A nanobody against a bacterial BrnT family toxin

The surface covered by this nanobody lay on a bacterial toxin of the BrnT family. It took in the toxin's N-terminal segment, parts of two helices, the loop between them and some adjacent strand residues. All structures and binding outcomes described here were computed, and none was measured.

Target sequence: MDIELDTEKDAINRAKHGFPLALGLIVLENRVGDVADPREYVSEFGTEYRRLAFGMIGGRLFVCVYTMRGETYRLISVRKANKREQRTWLR

Starting nanobody (VHH, 115 residues): QVQLVESGGGLVQAGGSLRLSCAASGFAVIDGFMAWYRQAPGKEREWVAAIFPNTTRTKYADSVKGRFTISRDNAKNTVYLQMNSLKPEDTAVYYCYVFFDGQYWGQGTQVTVSA

Predicted structure:
Amino acid sequence: MDIELDTEKDAINRAKHGFPLALGLIVLENRVGDVADPREYVSEFGTEYRRLAFGMIGGRLFVCVYTMRGETYRLISVRKANKREQRTWLR
Amino acid sequence: QVQLVESGGGLVQAGGSLRLSCAASGFAVIDGFMAWYRQAPGKEREWVAAIFPNTTRTKYADSVKGRFTISRDNAKNTVYLQMNSLKPEDTAVYYCYVFFDGQYWGQGTQVTVSA
């Protein structure tokens, strides 16, 4: 699995959510769920489709928002799953 | 009682090399997401390199690709950062980071690259 990271997005994710963006790879490789983000993201090149992956790290459910760039996963954010998401994916 | 202790920093001329070490205790380094970060004076701490648990997968910031290599020695429970072709802009305090059962940081080691 190939992922794309950049240092600016890592800094934003650490400031906003408190975690390195690269943890998203662990989420992706250990997914228990993966769904389309219902929000549309429009650019001058067309609609960007994002996905939410749910996976366990260190006994806690995390969410990775990502998009595909060819075969490469472009990581957008990673955070702890909220209570509703935990109920959905952890039963 | 997870602990990370960095060493190997110092003063080096541009074009030179250094190897940083991050000795870990309280967990096996193979099981952690390990990374190196750096912070130059007046700047935010920035990601440099990562090595992923239970694999040989590594990732690097664009500014260091081809020059820096992160590696793991499981027998010594130590993560390394080999820094080659050093530039003055690599001058920073380098920090070891782990996510294992939580997040942990080392105290940092200074790297200074003179022109």

Residues are numbered sequentially along each chain, without an antibody numbering scheme. In the starting design, binder Phe33 in CDR1 lay against target Pro20, Ala22, Leu23 and Ile26. CDR2 reached the toxin's N-terminus and the helix running out to Glu29, while CDR3 covered the loop from Gly18 to Pro20 and nearby hydrophobic side chains. Framework residues met target Leu5, Asp10 and Arg14. Every replacement was made in the binder, and each trial was compared with the baseline, meaning the best design up to that point.

Trial 1 made the replacement p.Phe52Leu in CDR2, where the phenylalanine had rested on target Ala22 and Leu25. Predicted affinity rose, and the variant became the baseline. Leu52 lay farther along the helix, against target Ile26 and Glu29, and the whole pose shifted. Binder Phe33 exchanged target Pro20 for Leu25, binder Tyr37 left target Arg14 for Pro20 and Ala22, and binder Arg57 lost its hydrogen bond to the backbone of target Met1. The benefit may have come from this reseating as much as from leucine itself.

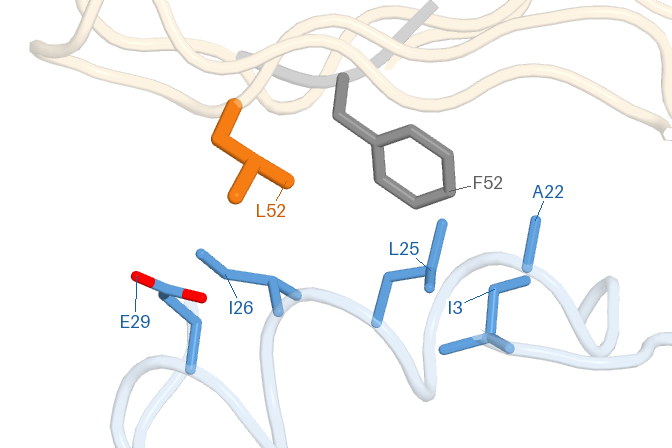
The replacement p.Phe52Leu near target Ala22, Leu25, Ile26 and Glu29, with the old side chain in gray, the new one in orange and target residues in blue. The close-ups each come from a single predicted structure, whose polar contacts are dashed; only those that persist from model to model count as bonds in the text.

Trial 2 tested p.Thr55Gly, at a CDR2 position with no lasting contact with the toxin. The variant scored about level with the baseline and was not kept. Glycine made no steady contact either, which suggests that the threonine side chain contributed little to the interface or to the shape of the loop.

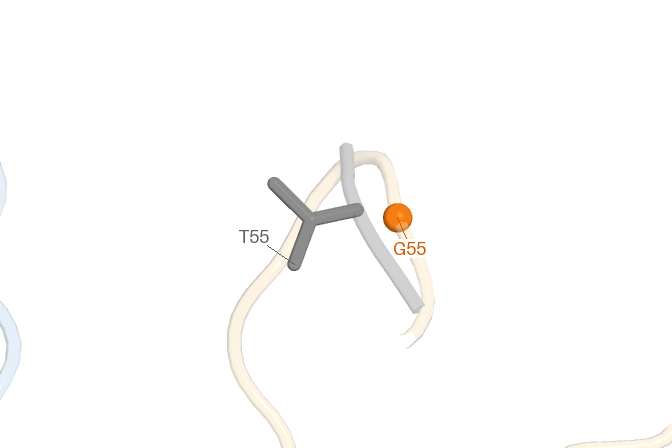
The replacement p.Thr55Gly, with no target residue near enough to be drawn.

In trial 3, p.Phe99Asn changed a CDR3 residue that sat among target Phe19, Leu23, Ile57 and Phe62. This was predicted to weaken binding greatly, and the model could not place the variant on the toxin with confidence. Asparagine is small and polar, so it would probably leave this hydrophobic patch underfilled while offering an amide that the surrounding side chains cannot hydrogen-bond with.

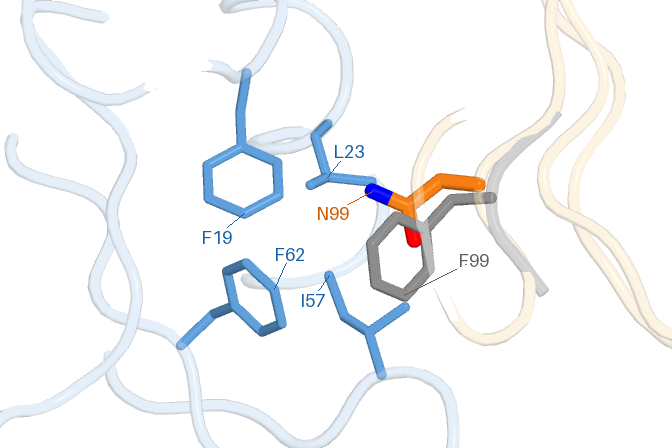
The replacement p.Phe99Asn, laid onto the baseline pose, with target Phe19, Leu23, Ile57 and Phe62.

Trial 4 introduced p.Arg57Phe in CDR2. The arginine had leaned on target Glu29 and formed a salt bridge with it. The variant was expected to be a much weaker binder, and no reliable complex emerged. A rigid, nonpolar ring is a poor neighbour for a carboxylate, although this trial alone could not separate the arrival of the ring from the loss of the charge.

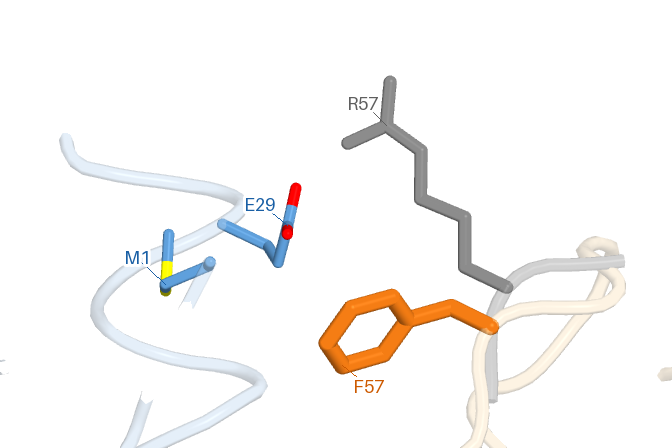
The replacement p.Arg57Phe beside target Met1 and Glu29.

Trial 5 exchanged the same partner of target Glu29 through p.Arg57Asn. Predicted affinity was essentially unchanged, and the baseline kept its arginine. Asn57 only grazed Glu29, and binder Tyr37 lost its contacts with target Asp10 and Ala22, including the hydrogen bond to Asp10. The salt bridge therefore appeared dispensable. The trouble with phenylalanine more likely lay in putting a bulky hydrophobic group at a polar position.

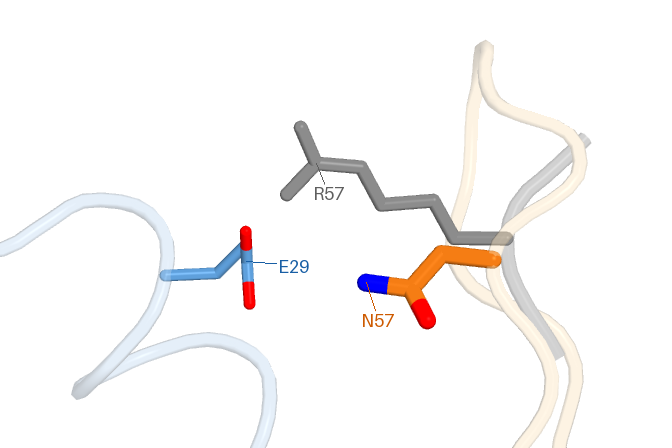
The replacement p.Arg57Asn beside target Glu29.

Trial 6 applied p.Phe100Leu to a CDR3 residue that only brushed target Gly58. The variant scored below the baseline and was set aside. Leu100 was just as marginal to the interface, but binder Tyr37 no longer rested against target Asp10 and Ala22, and binder Trp105 came away from target Pro20. The local contacts did not explain the decline. One possibility is that the ring helped to hold CDR3 in shape.

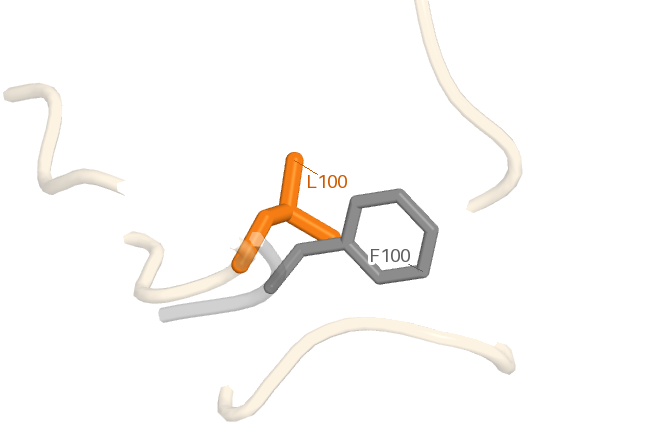
The replacement p.Phe100Leu, with no target residue close enough to appear.

Trial 7 examined p.Gln103Met, also in CDR3. The glutamine had hydrogen-bonded to the backbone of target Gly18 and lain against Phe19. By the model, the variant was far less likely to bind, and its position on the toxin was uncertain. Methionine has a similar reach but no amide, so the result pointed to a need for the hydrogen bond that nonpolar contact could not meet.

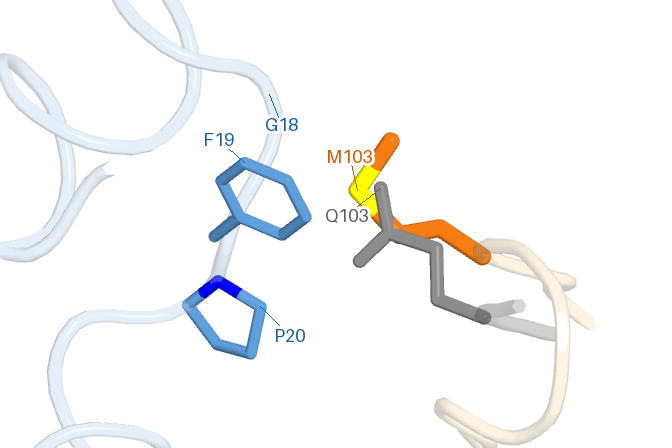
The replacement p.Gln103Met next to target Gly18, Phe19 and Pro20.

Trial 8 used p.Phe99Trp on the ring that nestled against target Phe19, Leu23, Ile57 and Phe62. Predicted affinity fell steeply, with no dependable pose. Tryptophan preserves aromatic character but is considerably larger, and it may not have fitted. Together with the asparagine result, this suggested a site selective for size and shape as well as hydrophobicity.

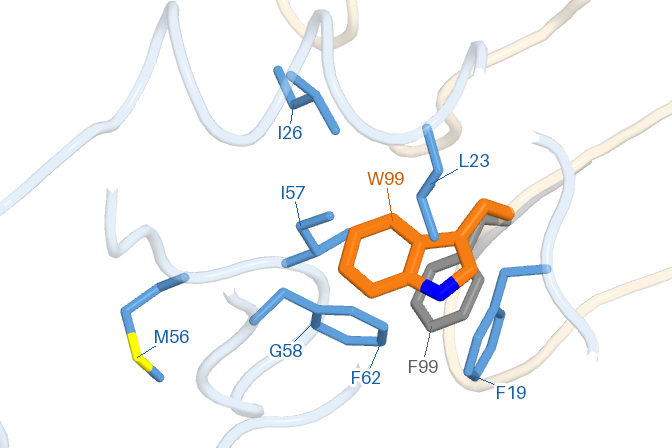
The replacement p.Phe99Trp, overlaid on the baseline pose, among target residues including Phe19, Leu23, Ile57 and Phe62.

Trial 9 combined p.Phe33Pro in CDR1 with p.Tyr97His in CDR3. Phe33 had covered target Ala22, Leu23, Leu25 and Ile26, and Tyr97 had lain on target Pro20. The pair scored far below the baseline, and the model did not settle on a complex. Proline removes a broad ring and constrains the backbone, while histidine offers a smaller, more polar face than tyrosine. Either or both could have been responsible.

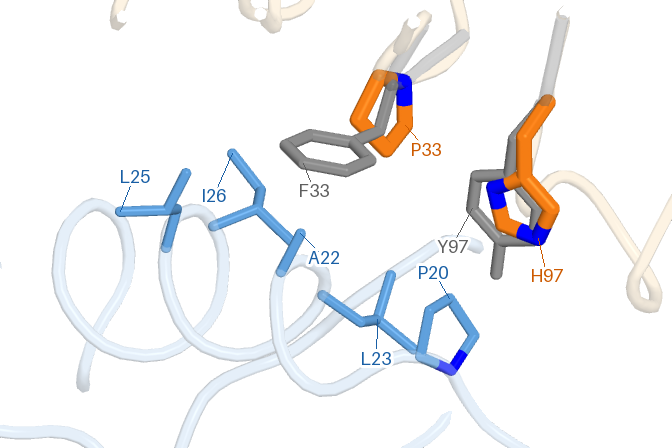
The replacements p.Phe33Pro and p.Tyr97His, superimposed on the baseline pose, with target Pro20, Ala22, Leu23, Leu25 and Ile26.

In trial 10, p.Gln103Asp altered the residue that met the backbone of target Gly18 and the side of Phe19. A much weaker binder was expected. Asp103 hardly reached Gly18, the hydrogen bond and the Phe19 contact were gone, and binder Tyr37 drew away from target Asp10 and Ala22. Aspartate is shorter than glutamine and, when charged, cannot donate a hydrogen bond. Its result and that of methionine were both consistent with a need for a donor at the right distance.

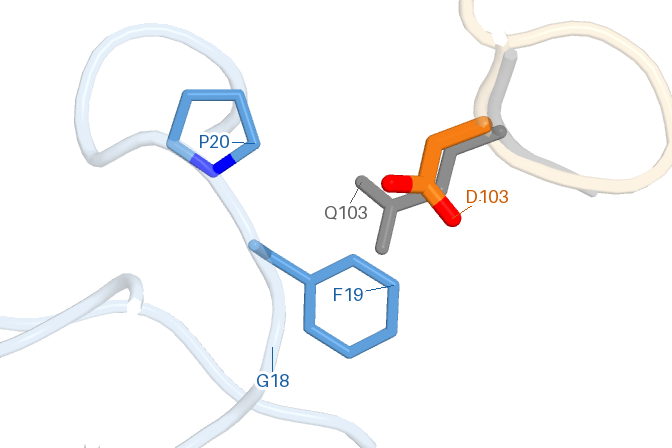
The replacement p.Gln103Asp next to target Gly18, Phe19 and Pro20.

Trial 11 paired p.Asn54Arg with p.Arg57Lys in CDR2. Asn54 had no persistent target contact, whereas Arg57 was salt-bridged to target Glu29. Together they were predicted to strengthen binding, and both were carried into the new baseline. Lys57 kept the contact and the salt bridge with Glu29, Arg54 found no steady partner, and binder Trp47 lost touch with target Ile3. These contacts did not account for the gain. Extra positive charge near an acidic part of the toxin might have helped, but neither replacement was tested alone.

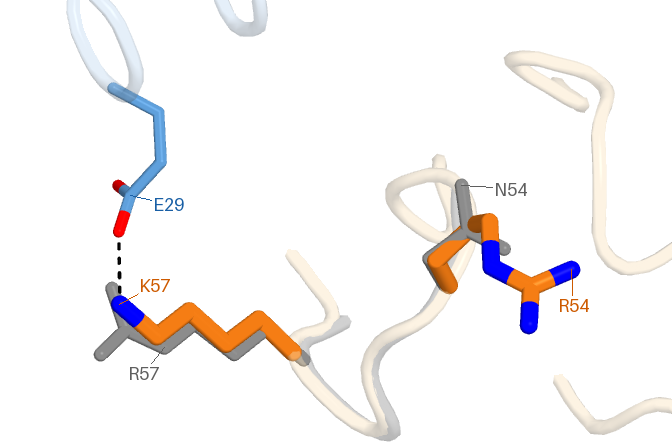
The replacements p.Asn54Arg and p.Arg57Lys, with target Glu29.

Trial 12 made p.Phe33His, at the CDR1 ring spread over target Ala22, Leu23, Leu25 and Ile26. Predicted affinity dropped sharply, and the variant could not be placed reliably. Histidine is flat and aromatic too, but its smaller, polar ring was probably ill suited to a helix face built from alanine, leucine and isoleucine.

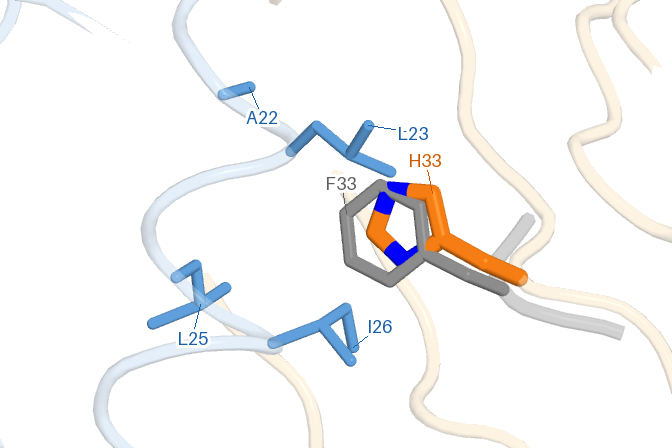
The replacement p.Phe33His against target Ala22, Leu23, Leu25 and Ile26.

Trial 13 changed neighbouring CDR3 residues with p.Phe99Leu and p.Phe100Met. The former phenylalanine had contacted target Phe19, Leu23, Ile57 and Phe62, and the latter had skimmed target Gly58. The model rated the variant far less likely to bind and gave it no convincing pose. Both new side chains were hydrophobic, so hydrophobicity alone seemed insufficient here. Since each position had already proved sensitive, the loss could not be assigned to one of them.

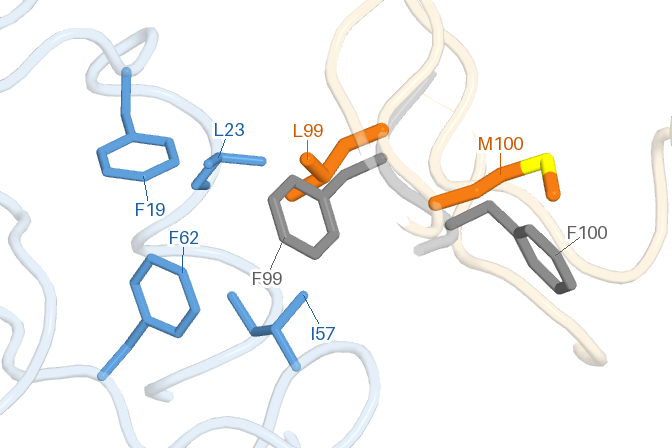
The replacements p.Phe99Leu and p.Phe100Met, with target Phe19, Leu23, Ile57 and Phe62.

Trial 14 joined p.Phe33Ile to p.Leu52Tyr. Phe33 had lain across target Ala22, Leu23, Leu25 and Ile26, with Leu52 on Ile26 and Glu29 of the same helix. The combination was predicted to weaken binding severely and yielded no trustworthy complex. Branched isoleucine may have failed to cover the area of a flat ring, or tyrosine may have crowded the helix. This trial by itself could not tell the two apart.

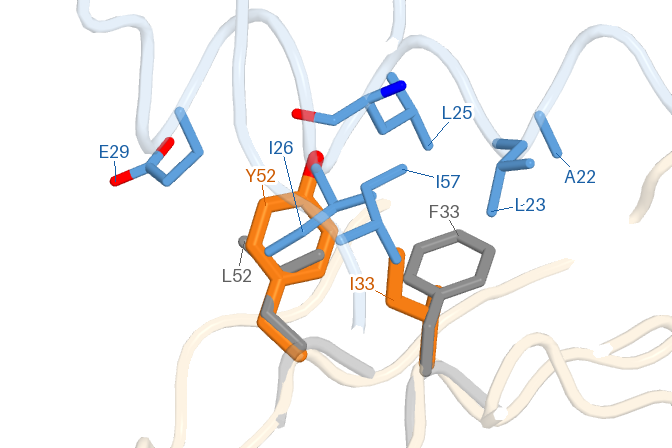
The replacements p.Phe33Ile and p.Leu52Tyr, laid onto the baseline pose, near target Ala22, Leu23, Leu25, Ile26 and Glu29.

In trial 15, p.Phe33Arg again changed the binder's cover for target Ala22, Leu23, Leu25 and Ile26. The variant scored well below the baseline, by a large margin, and its pose was unresolved. Arginine would bring a charged group onto a nonpolar surface, where the cost of shedding water would probably go unrepaid.

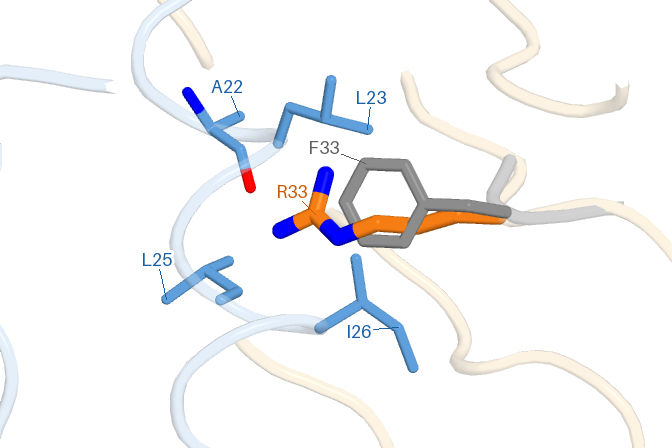
The replacement p.Phe33Arg, overlaid on the baseline pose, with target Ala22, Leu23, Leu25 and Ile26.

Trial 16 took p.Leu52Tyr alone, replacing the leucine that touched target Ile26 and Glu29. This variant was expected to be a stronger binder and became the baseline. Tyr52 held both contacts and added target Leu25, although binder Phe99 lost its contact with target Phe19. The ring plausibly covered more of the helix than leucine had. Because the starting phenylalanine had done worse than leucine, size alone was no explanation; the hydroxyl may have suited the polar edge near Glu29, though no hydrogen bond was seen. The result also implicated p.Phe33Ile as the likely cause of the loss in trial 14.

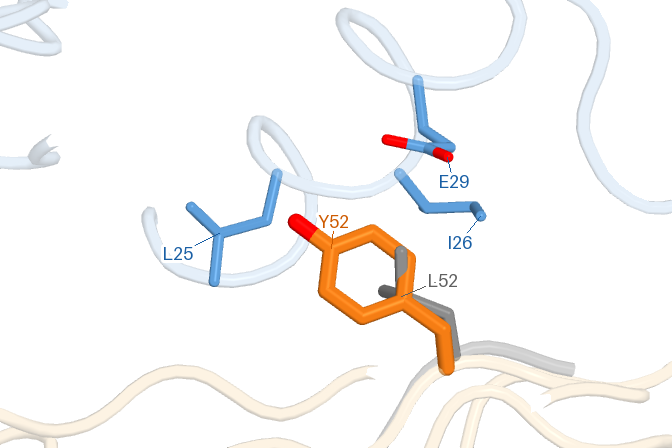
The replacement p.Leu52Tyr against target Leu25, Ile26 and Glu29.

Trial 17 brought together p.Phe33Arg and, in CDR2, p.Ala50Gly. Phe33 had rested on target Ala22, Leu23, Leu25 and Ile26, while Ala50 had only a glancing contact with target Leu25. Predicted affinity fell a long way, and no well-defined complex was found. The arginine had done similar damage alone, so it was probably enough to explain the result. Any room freed by glycine did not rescue it.

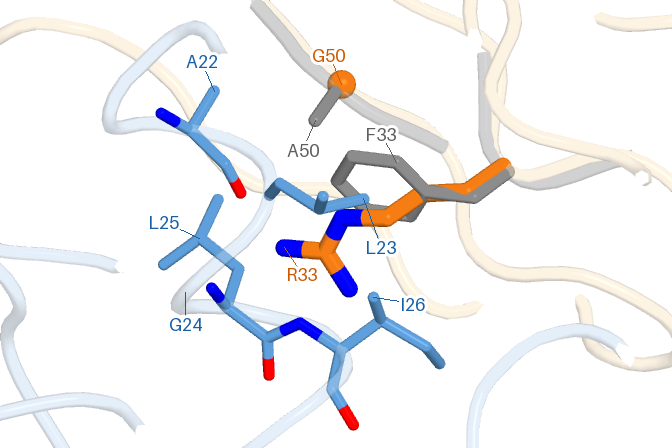
The replacements p.Phe33Arg and p.Ala50Gly, superimposed on the baseline pose, beside the target stretch from Ala22 to Ile26.

Trial 18 tested p.Tyr97Arg, at the CDR3 tyrosine lying on target Pro20. The variant was far less likely to bind, by the model, which could not position it with any certainty. Aromatic rings stack well against proline, and a flexible, charged side chain was probably a poor substitute for that flat face.

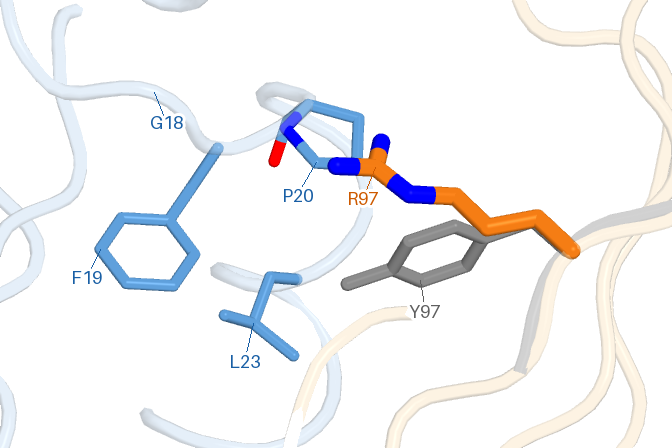
The replacement p.Tyr97Arg, laid onto the baseline pose, with target Gly18, Phe19, Pro20 and Leu23.

Trial 19 introduced p.Phe100Trp, where the phenylalanine made only faint contact with target Gly58. Predicted affinity held about steady, and the baseline was retained. Trp100 was equally peripheral. Tolerance of tryptophan but not leucine fitted the idea that an aromatic ring here supports the loop, although the target contacts could not establish this.

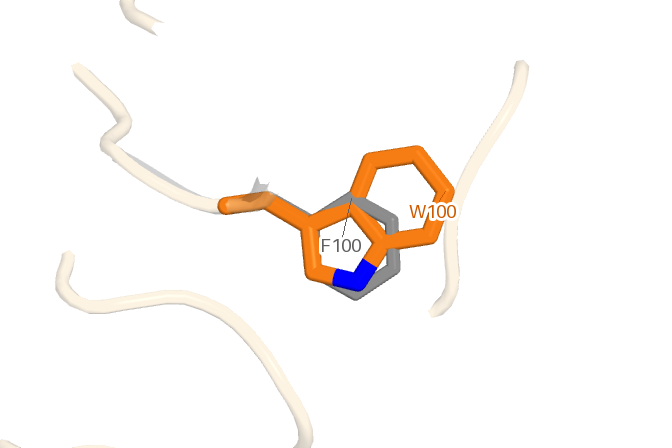
The replacement p.Phe100Trp, with no target residue within drawing range.

The best design overall came from trial 16. It differed from the start by p.Phe52Tyr, reached by way of leucine, together with p.Asn54Arg and p.Arg57Lys, all in CDR2. It was expected to be a much stronger binder than the starting nanobody, and its interface was modelled with confidence.

Final sequence: QVQLVESGGGLVQAGGSLRLSCAASGFAVIDGFMAWYRQAPGKEREWVAAIYPRTTKTKYADSVKGRFTISRDNAKNTVYLQMNSLKPEDTAVYYCYVFFDGQYWGQGTQVTVSA

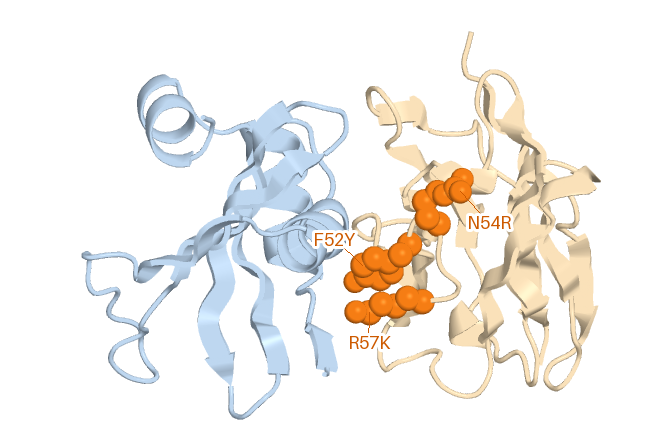
The whole final complex, with the target in pale blue, the binder in pale orange and the side chains that differ from the start as orange spheres.

The predictions favored a binder that covers this toxin's hydrophobic surface with well-fitted aromatic rings. They favored binder Phe33 over target Ala22, Leu23, Leu25 and Ile26, binder Phe99 against target Leu23, Ile57 and Phe62, and binder Tyr97 on target Pro20. Binder Gln103 complemented these with a hydrogen bond to the backbone of target Gly18. Every variant that altered one of these positions was predicted to bind far more weakly, though some carried a second replacement. Framework residues such as Tyr37, Trp47 and Trp105 also contacted the target but were never varied.

The room for predicted improvement lay in CDR2. Tyrosine was the best residue tried at binder position 52, spanning target Leu25, Ile26 and Glu29. Position 57 accepted basic or small polar side chains beside Glu29, with Lys57 and Arg54 favored as a pair. Position 55 tolerated glycine, and position 100 did best with an aromatic ring. The predictions argued against polar or charged residues at 33, 97 and 99, a larger ring at 99, phenylalanine at 57, and giving up the amide at 103.